# Tuning an antibody Fv against SdhE

The target is SdhE, an FAD assembly factor from Oceanospirillaceae. The site is a largely hydrophobic helical surface bordered by polar and charged residues.

Target: MYSETDIKRLGWHCRRGMLELDVLLAPFLDQRFRSLPYEDQQRFEKLIECEDQDIFAWVMRNSEPEDPELQRIVNVILDDGQV

Starting Fv: VH: QVQLQESGPGLVKPSETLSLTCTVSGGSISYYIYSWGWIRQPPGKGLEWIGSIFYDGITLYNPSLKSRVTISVDTSKNQFSLKMNSMTAADTAVYYCARGKMLFKEGLVLELAGEKQYWGQGTLVTVSS VL: QSALTQPPSVSGAPGQRVAISCTGSSANIGAGNDVHWYQQLPRTAPKLLIYGNKNRASGVPDRFSGSQSGTSASLVITGLQPEDEADYFCQSWDNSLKALVFGTGTKVTVL

A model of the two together, with the target as the first chain:
């Protein structure tokens, strides 16, 4: 289970210095993360450990992650009806 | 369900500043994925995007209007606003506020999740002495 | 001149098929940016019909369909009804202008 301390640590990792990522990752954590099923919370943590250029390409729909877990959480963040 | 309502003066003198407010009800302006836009339509003519703002203040402007437009958001009032300087008769139009959804292919798209109407009713602004 | 050009008007009898073109460029539709379509009834705000080139918004009848090819898009209305008499606008993003752009608008008249 994710504690508020865990979420605070995730918040620091969501500040990437890329506008496109900063407008998605931080507010997603603040607004939706706590209400997610535990499995999607784990998927989000996995996503923010990826390289910025990979995350950027996925959220811009320039490419798809090969990992189905990452595919799912990208769709959840973009609010594509995957939740 | 989300509703948007424009408010402000219907008459503006040439060279003065237009100030409009959009009040959002039935939903929160603070959702990260949505943007809040201003669009205008001169009577009998087409639609022109003016600009859009996110809840955190990040703003996109139509470059043709950018020099005289300021858009702001007040999340505590669930409102966003338009100021447009140096109004002329060419600026006479119906002004709409609208909810958009950010697309990550280099910009903003005005679309609705599902069929629900997410445009305001529009307010006519006439620029006349 | 507009970044997205539409015919000024099209007409058809009830039950017929009409098509509305939206001609763009390599900076917008041809760059792979999606096309959205709006219906505007007289004295009302625009309403989303089609998003992402071909997806109908919730509650939009099957007789409305969208498509995209190259630098152009098309909205087709089959089984034309009197209530379809309205203005129709396409919309996309233009990479060169860095702006949302709307088409010039098409008036559909039901004869």
């Amino acid at each position: 289970m994710y504690s508020e301390t865990d979420i605070k640590r995730l918040g620091w990792h969501c500040r990437r210095g890329m506008l496109e990522l900063d407008v998605l990752l931080a507010p997603f954590l603040d607004q939706r993360f706590r209400s997610l099923p535990y499995e999607d919370q784990q998927r989000f943590e996995k996503l923010i450990e990826c390289e910025d250029q990979d995350i950027f390409a996925w959220v811009m729909r320039n490419s798809e992650p090969e990992d189905p877990e990452l595919q799912r959480i990208v769709n959840v963040i973009l609010d594509d009806g995957q939740v | 369900q989300v509703q948007l309502q424009e408010s402000g003066p219907g008459l503006v003198k040439p060279s003065e500043t237009l100030s409009l407010t959009c009040t959002v009800s039935g939903g929160s302006i603070s959702y990260y994925i949505y943007s809040w836009g201003w669009i205008r339509q001169p009577p009998g003519k087409g639609l022109e995007w003016i600009g859009s703002i996110f809840y955190d203040g990040i703003t996109l402007y139509n470059p043709s209007l950018k020099s005289r437009v300021t858009i702001s958001v007040d999340t505590s009032k669930n409102q966003f606003s338009l100021k447009m300087n140096s109004m002329t008769a060419a600026d006479t139009a119906v002004y709409y506020c609208a909810r958009g959804k950010m697309l990550f292919k280099e910009g903003l798209v005005l679309e609705l999740a599902g069929e629900k109407q997410y445009w305001g009713q529009g307010t006519l602004v006439t620029v006349s002495s | 001149q507009s970044a997205l050009t539409q015919p000024p008007s099209v007409s058809g009898a009830p039950g017929q098929r009409v098509a509305i073109s939206c001609t763009g460029s390599s900076a917008n539709i041809g760059a792979g940016n999606d096309v959205h379509w709006y219906q505007q009834l007289p004295r009302t705000a625009p309403k989303l019909l089609i998003y992402g080139n071909k997806n109908r918004a919730s509650g939009v009848p099957d007789r409305f369909s969208g498509s995209q090819s190259g630098t152009s898009a098309s909205l087709v209305i089959t089984g034309l009804q009197p209530e379809d008499e309205a203005d129709y606008f396409c919309q996309s993003w233009d990479n060169s202008l860095k702006a949302l752009v709307f088409g010039t608008g098409t008036k559909v008249t039901v004869l």

All structures and binding outcomes here are computed, not measured. Numbering is sequential along each chain; binder residues carry VH or VL, and unprefixed residues are the target's. Each design mutates the incumbent, the best so far, which stays unless beaten.

## Design 1

VH S30Y replaces a serine making a backbone hydrogen bond to Q31; VH D56S replaces an aspartate without stable contacts. Binding-wise, the variant is predicted to be essentially unchanged. The tyrosine rests against Q31 and VH Y34 gains a hydrogen bond to Q82's backbone, perhaps offsetting the lost bond.

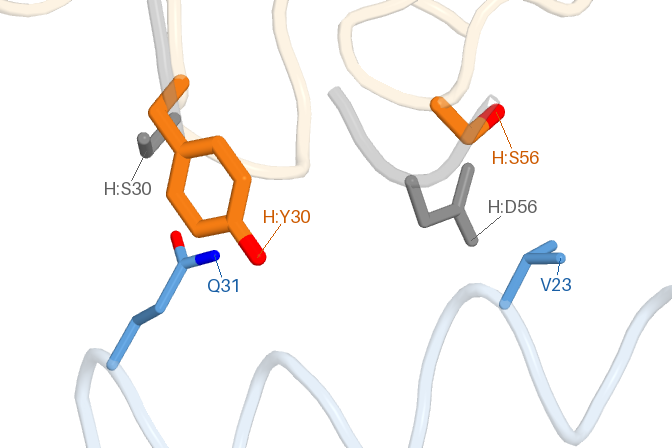
VH S30Y and VH D56S near V23 and Q31, with old side chains gray, new ones orange and target residues blue. Each close-up shows one of several predicted models, with close polar atoms joined by dashes; the discussion ignores those that don't recur across predictions.

## Design 2

VH I33M alters a contact with L78, and VH K101H replaces a lysine hydrogen-bonded to the L78 and D79 backbone. Versus the incumbent, predicted binding is far worse. No reliable pose emerges; histidine may lack the reach, or methionine the shape.

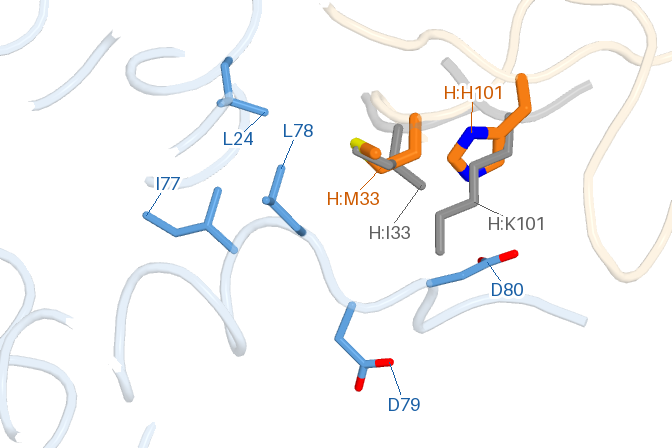
VH I33M and VH K101H with L24, L78 and D79.

## Design 3

VH Y32W changes a tyrosine nestled among L24, P27, F28, Q31 and R32 and hydrogen-bonded to Q31, R32 and I77. VH Y55F changes a ring lying against P27. This pair is flagged as probably much looser than the incumbent. The Fv cannot be placed convincingly, possibly because tryptophan is too bulky for that niche.

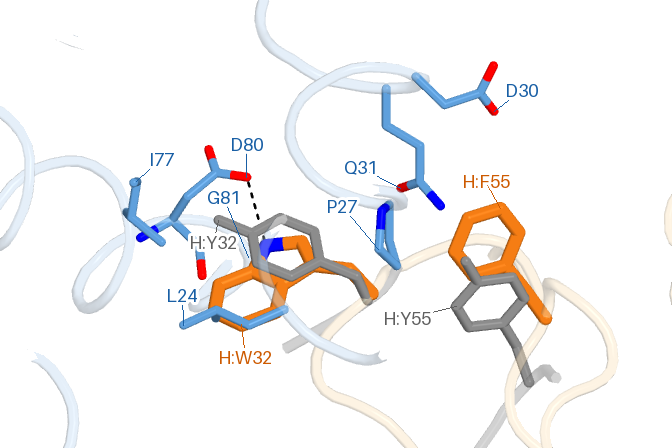
VH Y32W and VH Y55F with P27, Q31 and I77.

## Design 4

VH Y31L replaces a tyrosine grazing Q31; VH F104N replaces a ring contacting L24, V59, M60 and L78. Against SdhE, the variant is modelled as a far worse binder. Its placement is uncertain, and a small amide plausibly suits that greasy patch poorly.

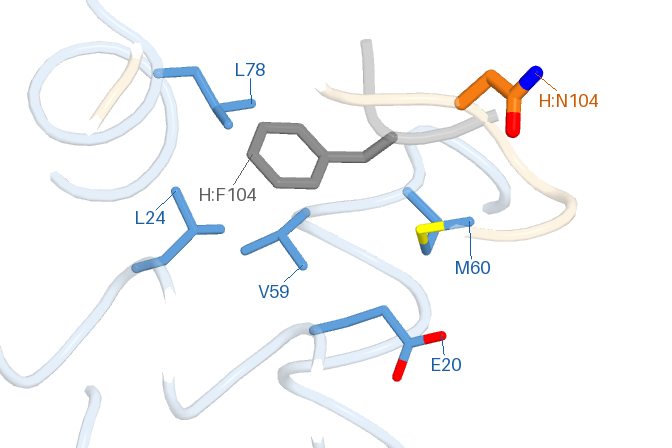
VH F104N, overlaid on the earlier pose, with L24, V59, M60 and L78.

## Design 5

VH Y32I and VH Y55L make both tyrosines beside P27 aliphatic. Binding is predicted to be severely impaired, with no dependable pose. Branched side chains probably cannot replace the flat rings or the hydrogen bond to I77.

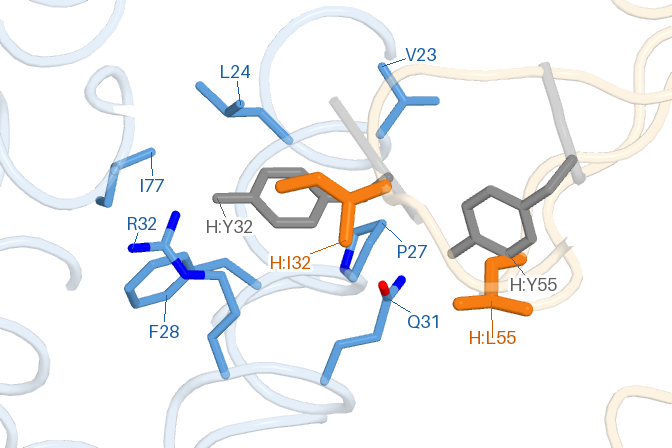
VH Y32I and VH Y55L with P27, F28 and I77.

## Design 6

VH K105F replaces a lysine brushing M60 and R61; VL D34K reverses a charge that has no steady partner. Versus the incumbent, this design is predicted to bind better, and both mutations carry forward.

The pose shifts: VH F105 meets L19 and V23, VH L103 meets V23 and L24, and VL K34 hydrogen-bonds to N62. Meanwhile VH F104 leaves L24 and M60, and VH I58 leaves V23. Hydrophobic burial, the new hydrogen bond or both could explain the gain.

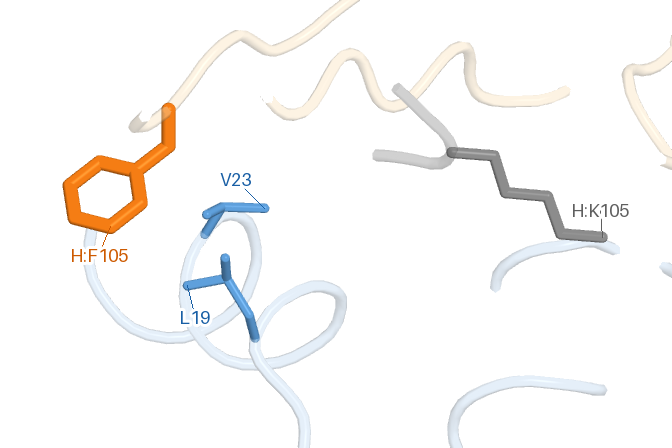
VH K105F with L19 and V23, the old binder overlaid on the new pose.

## Design 7

VH F105I removes the ring from L19 and V23, while VH K116S shortens a lysine skimming D79 and G81. The prediction flags this pair as probably looser. In a shifted pose, isoleucine only grazes M60, serine has no lasting contact, and VH L103 leaves V23 and L24. New contacts from VH Y55 and VH F104 apparently fail to compensate.

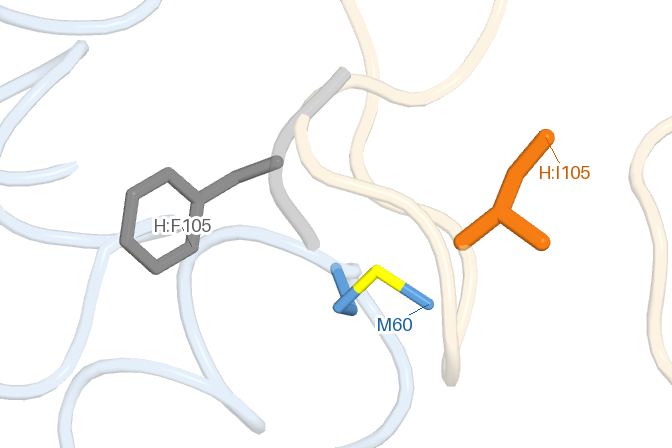
VH F105I with M60, the old binder overlaid on the new pose.

## Design 8

VH Y34T replaces a tyrosine that leans on and hydrogen-bonds to D79; VL K34A removes the lysine bonded to N62. For this target, the variant is a worse predicted binder. Neither replacement holds a contact, probably because both are too short.

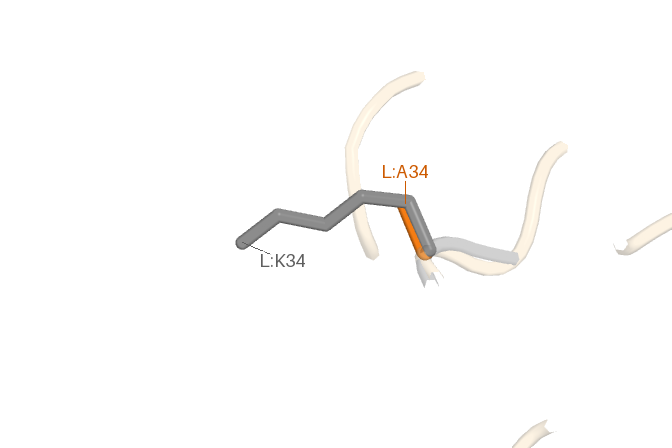
VL K34A, the old binder overlaid on the new pose.

## Design 9

VH Y32D and VH Y55K put charges in place of the rings flanking P27. Computed binding is greatly impaired. No credible pose is found, consistent with the cost of burying charge against a nonpolar surface.

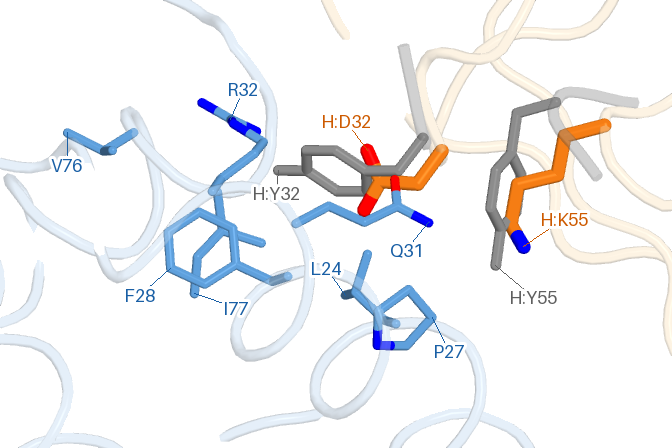
VH Y32D and VH Y55K with L24, P27 and F28.

## Design 10

VH Y32D again removes the ring beside P27 and F28, now with VH I33A trimming a contact with L24 and L78. Versus the incumbent, the pair is expected to bind far worse. The pose is unresolved; CDR-H1 has probably lost its hydrophobic anchor.

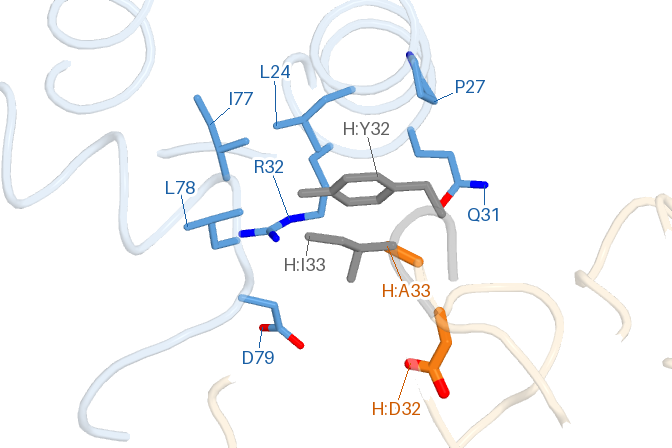
VH Y32D and VH I33A, overlaid on the earlier pose, with L24, P27 and L78.

## Design 11

VH I33T changes the isoleucine against L24 and L78, and VH L103A the leucine against V23 and L24. This design is flagged as probably far looser. It finds no convincing placement, plausibly because both mutations strip nonpolar cover from L24.

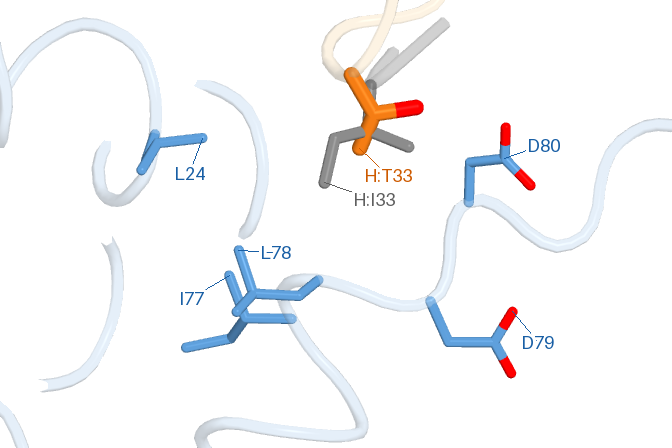
VH I33T with L24, I77 and L78.

## Design 12

VH Y34H alters the tyrosine bonded to D79; VH L112S replaces a leucine touching L78. Toward SdhE, the variant is computed to be a worse binder. Both contacts disappear and the pose shifts. VH I58 regains V23, but VH Y31 loses its hydrogen bond to R32, and VH K101 its L78 bond and D80 salt bridge, suggesting a loosened polar rim.

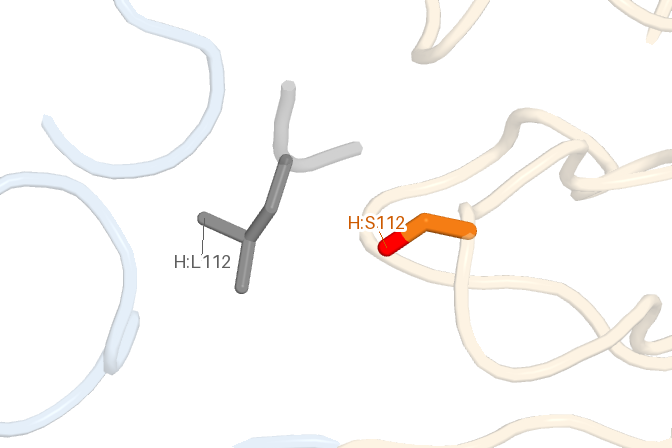
VH L112S, the old binder overlaid on the new pose.

## Design 13

VH Y55F removes a hydroxyl from the ring on P27; VH F104Y adds one to a ring now lacking stable contacts. Binding-wise, the prediction improves, and this becomes the incumbent. VH F55 keeps P27 and VH Y104 stays unengaged, so contacts do not explain the gain. Tolerance of VH F55 here points to VH Y32W as the likelier problem in design 3.

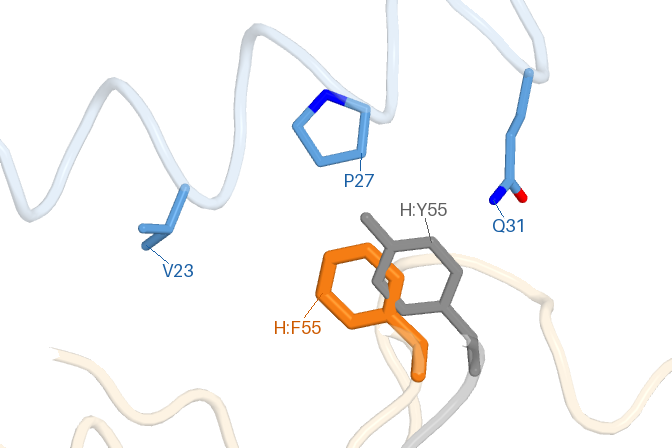
VH Y55F with V23, P27 and Q31.

## Design 14

VH G57A in CDR-H2 and VL Y51H in the framework change residues with no persistent target contact. Versus the incumbent, the pair binds better in the model, and both are kept. Neither new residue engages SdhE, but VH L112 and VL K34 now lie against M60, suggesting an indirect effect on loop positioning.

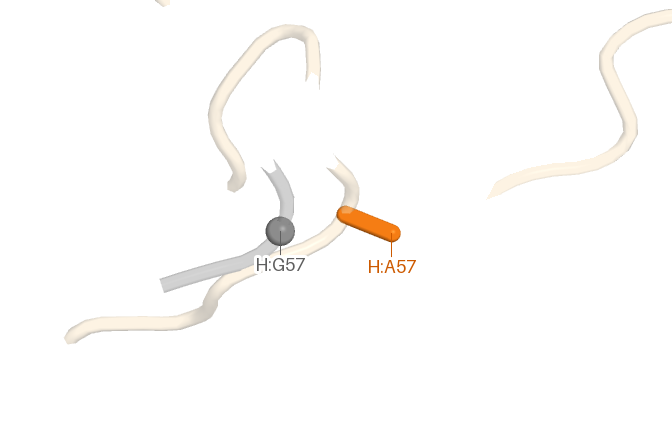
A close view of VH G57A.

## Design 15

VH I33R replaces the isoleucine on L24 and L78; VH L112I reshapes the leucine on M60. The model flags this as probably much looser and gives no trustworthy pose. A long, charged arginine against those leucines is the likelier cause, though it is not tested alone.

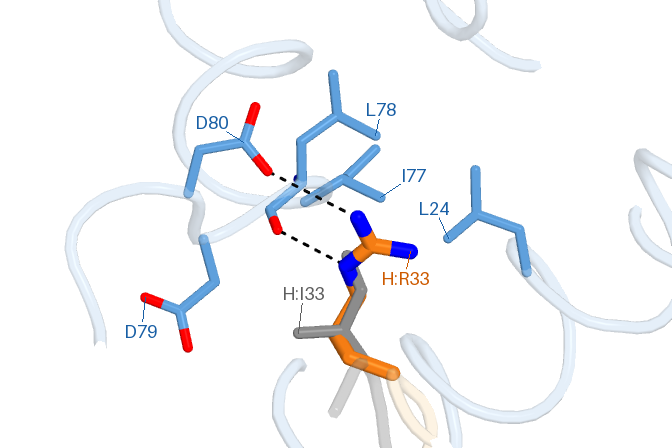
VH I33R with L24, L78 and D79.

## Design 16

VH F55T replaces the ring on P27, and VH L110M a leucine against E20. For SdhE, the variant is predicted to be a worse binder. Methionine keeps E20 and reaches M60, but VH L112 loses M60 and threonine misses P27. The lost ring contact may tip the balance.

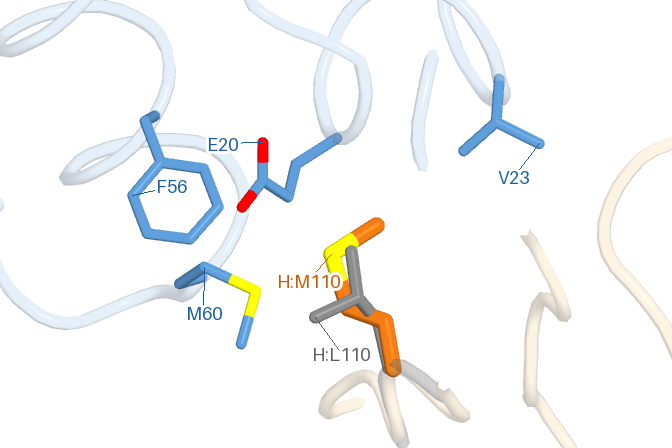
VH L110M with E20, V23, F56 and M60.

## What SdhE wants from a binder

Design 14 is the best overall, carrying VH Y55F, VH G57A, VH F104Y, VH K105F, VL D34K and VL Y51H. It is predicted to bind far better than the start, with a confidently modelled interface.

Final Fv: VH: QVQLQESGPGLVKPSETLSLTCTVSGGSISYYIYSWGWIRQPPGKGLEWIGSIFFDAITLYNPSLKSRVTISVDTSKNQFSLKMNSMTAADTAVYYCARGKMLYFEGLVLELAGEKQYWGQGTLVTVSS VL: QSALTQPPSVSGAPGQRVAISCTGSSANIGAGNKVHWYQQLPRTAPKLLIHGNKNRASGVPDRFSGSQSGTSASLVITGLQPEDEADYFCQSWDNSLKALVFGTGTKVTVL

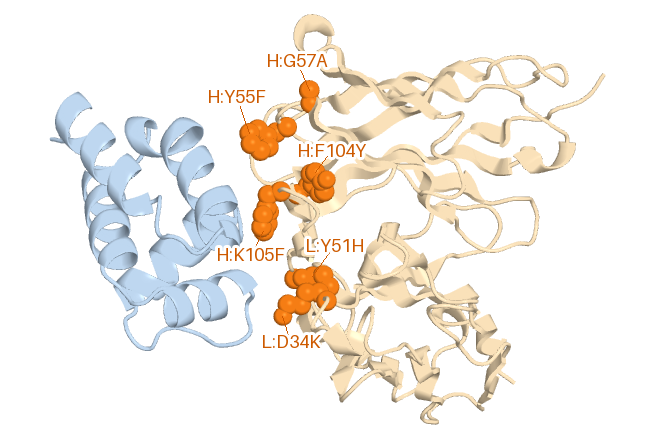
The final complex, with SdhE pale blue, the Fv pale orange and mutated side chains as orange spheres.

The predictions favor a hydrophobic center: tyrosine at VH 32, lying along the helix and bonding to I77's backbone; isoleucine at VH 33 against L24 and L78; an aromatic ring at VH 55 on P27; and VH L103 and VH F105 covering L19, V23 and L24. VH L108, VH L110 and VH L112 extend the contact to E20 and M60.

Around the rim, they favor long hydrogen-bonding side chains: VH Y31 for R32, VH Y34 and VH K116 for D79, VH K101 for L78's backbone and D80, and VL K34 for M60's backbone and N62.

Because the mutations come in pairs, individual roles remain inferences. Still, the predictions argue against replacing VH Y32 or VH I33, putting charged or small polar residues on the hydrophobic patch, and shortening the side chains that reach the rim.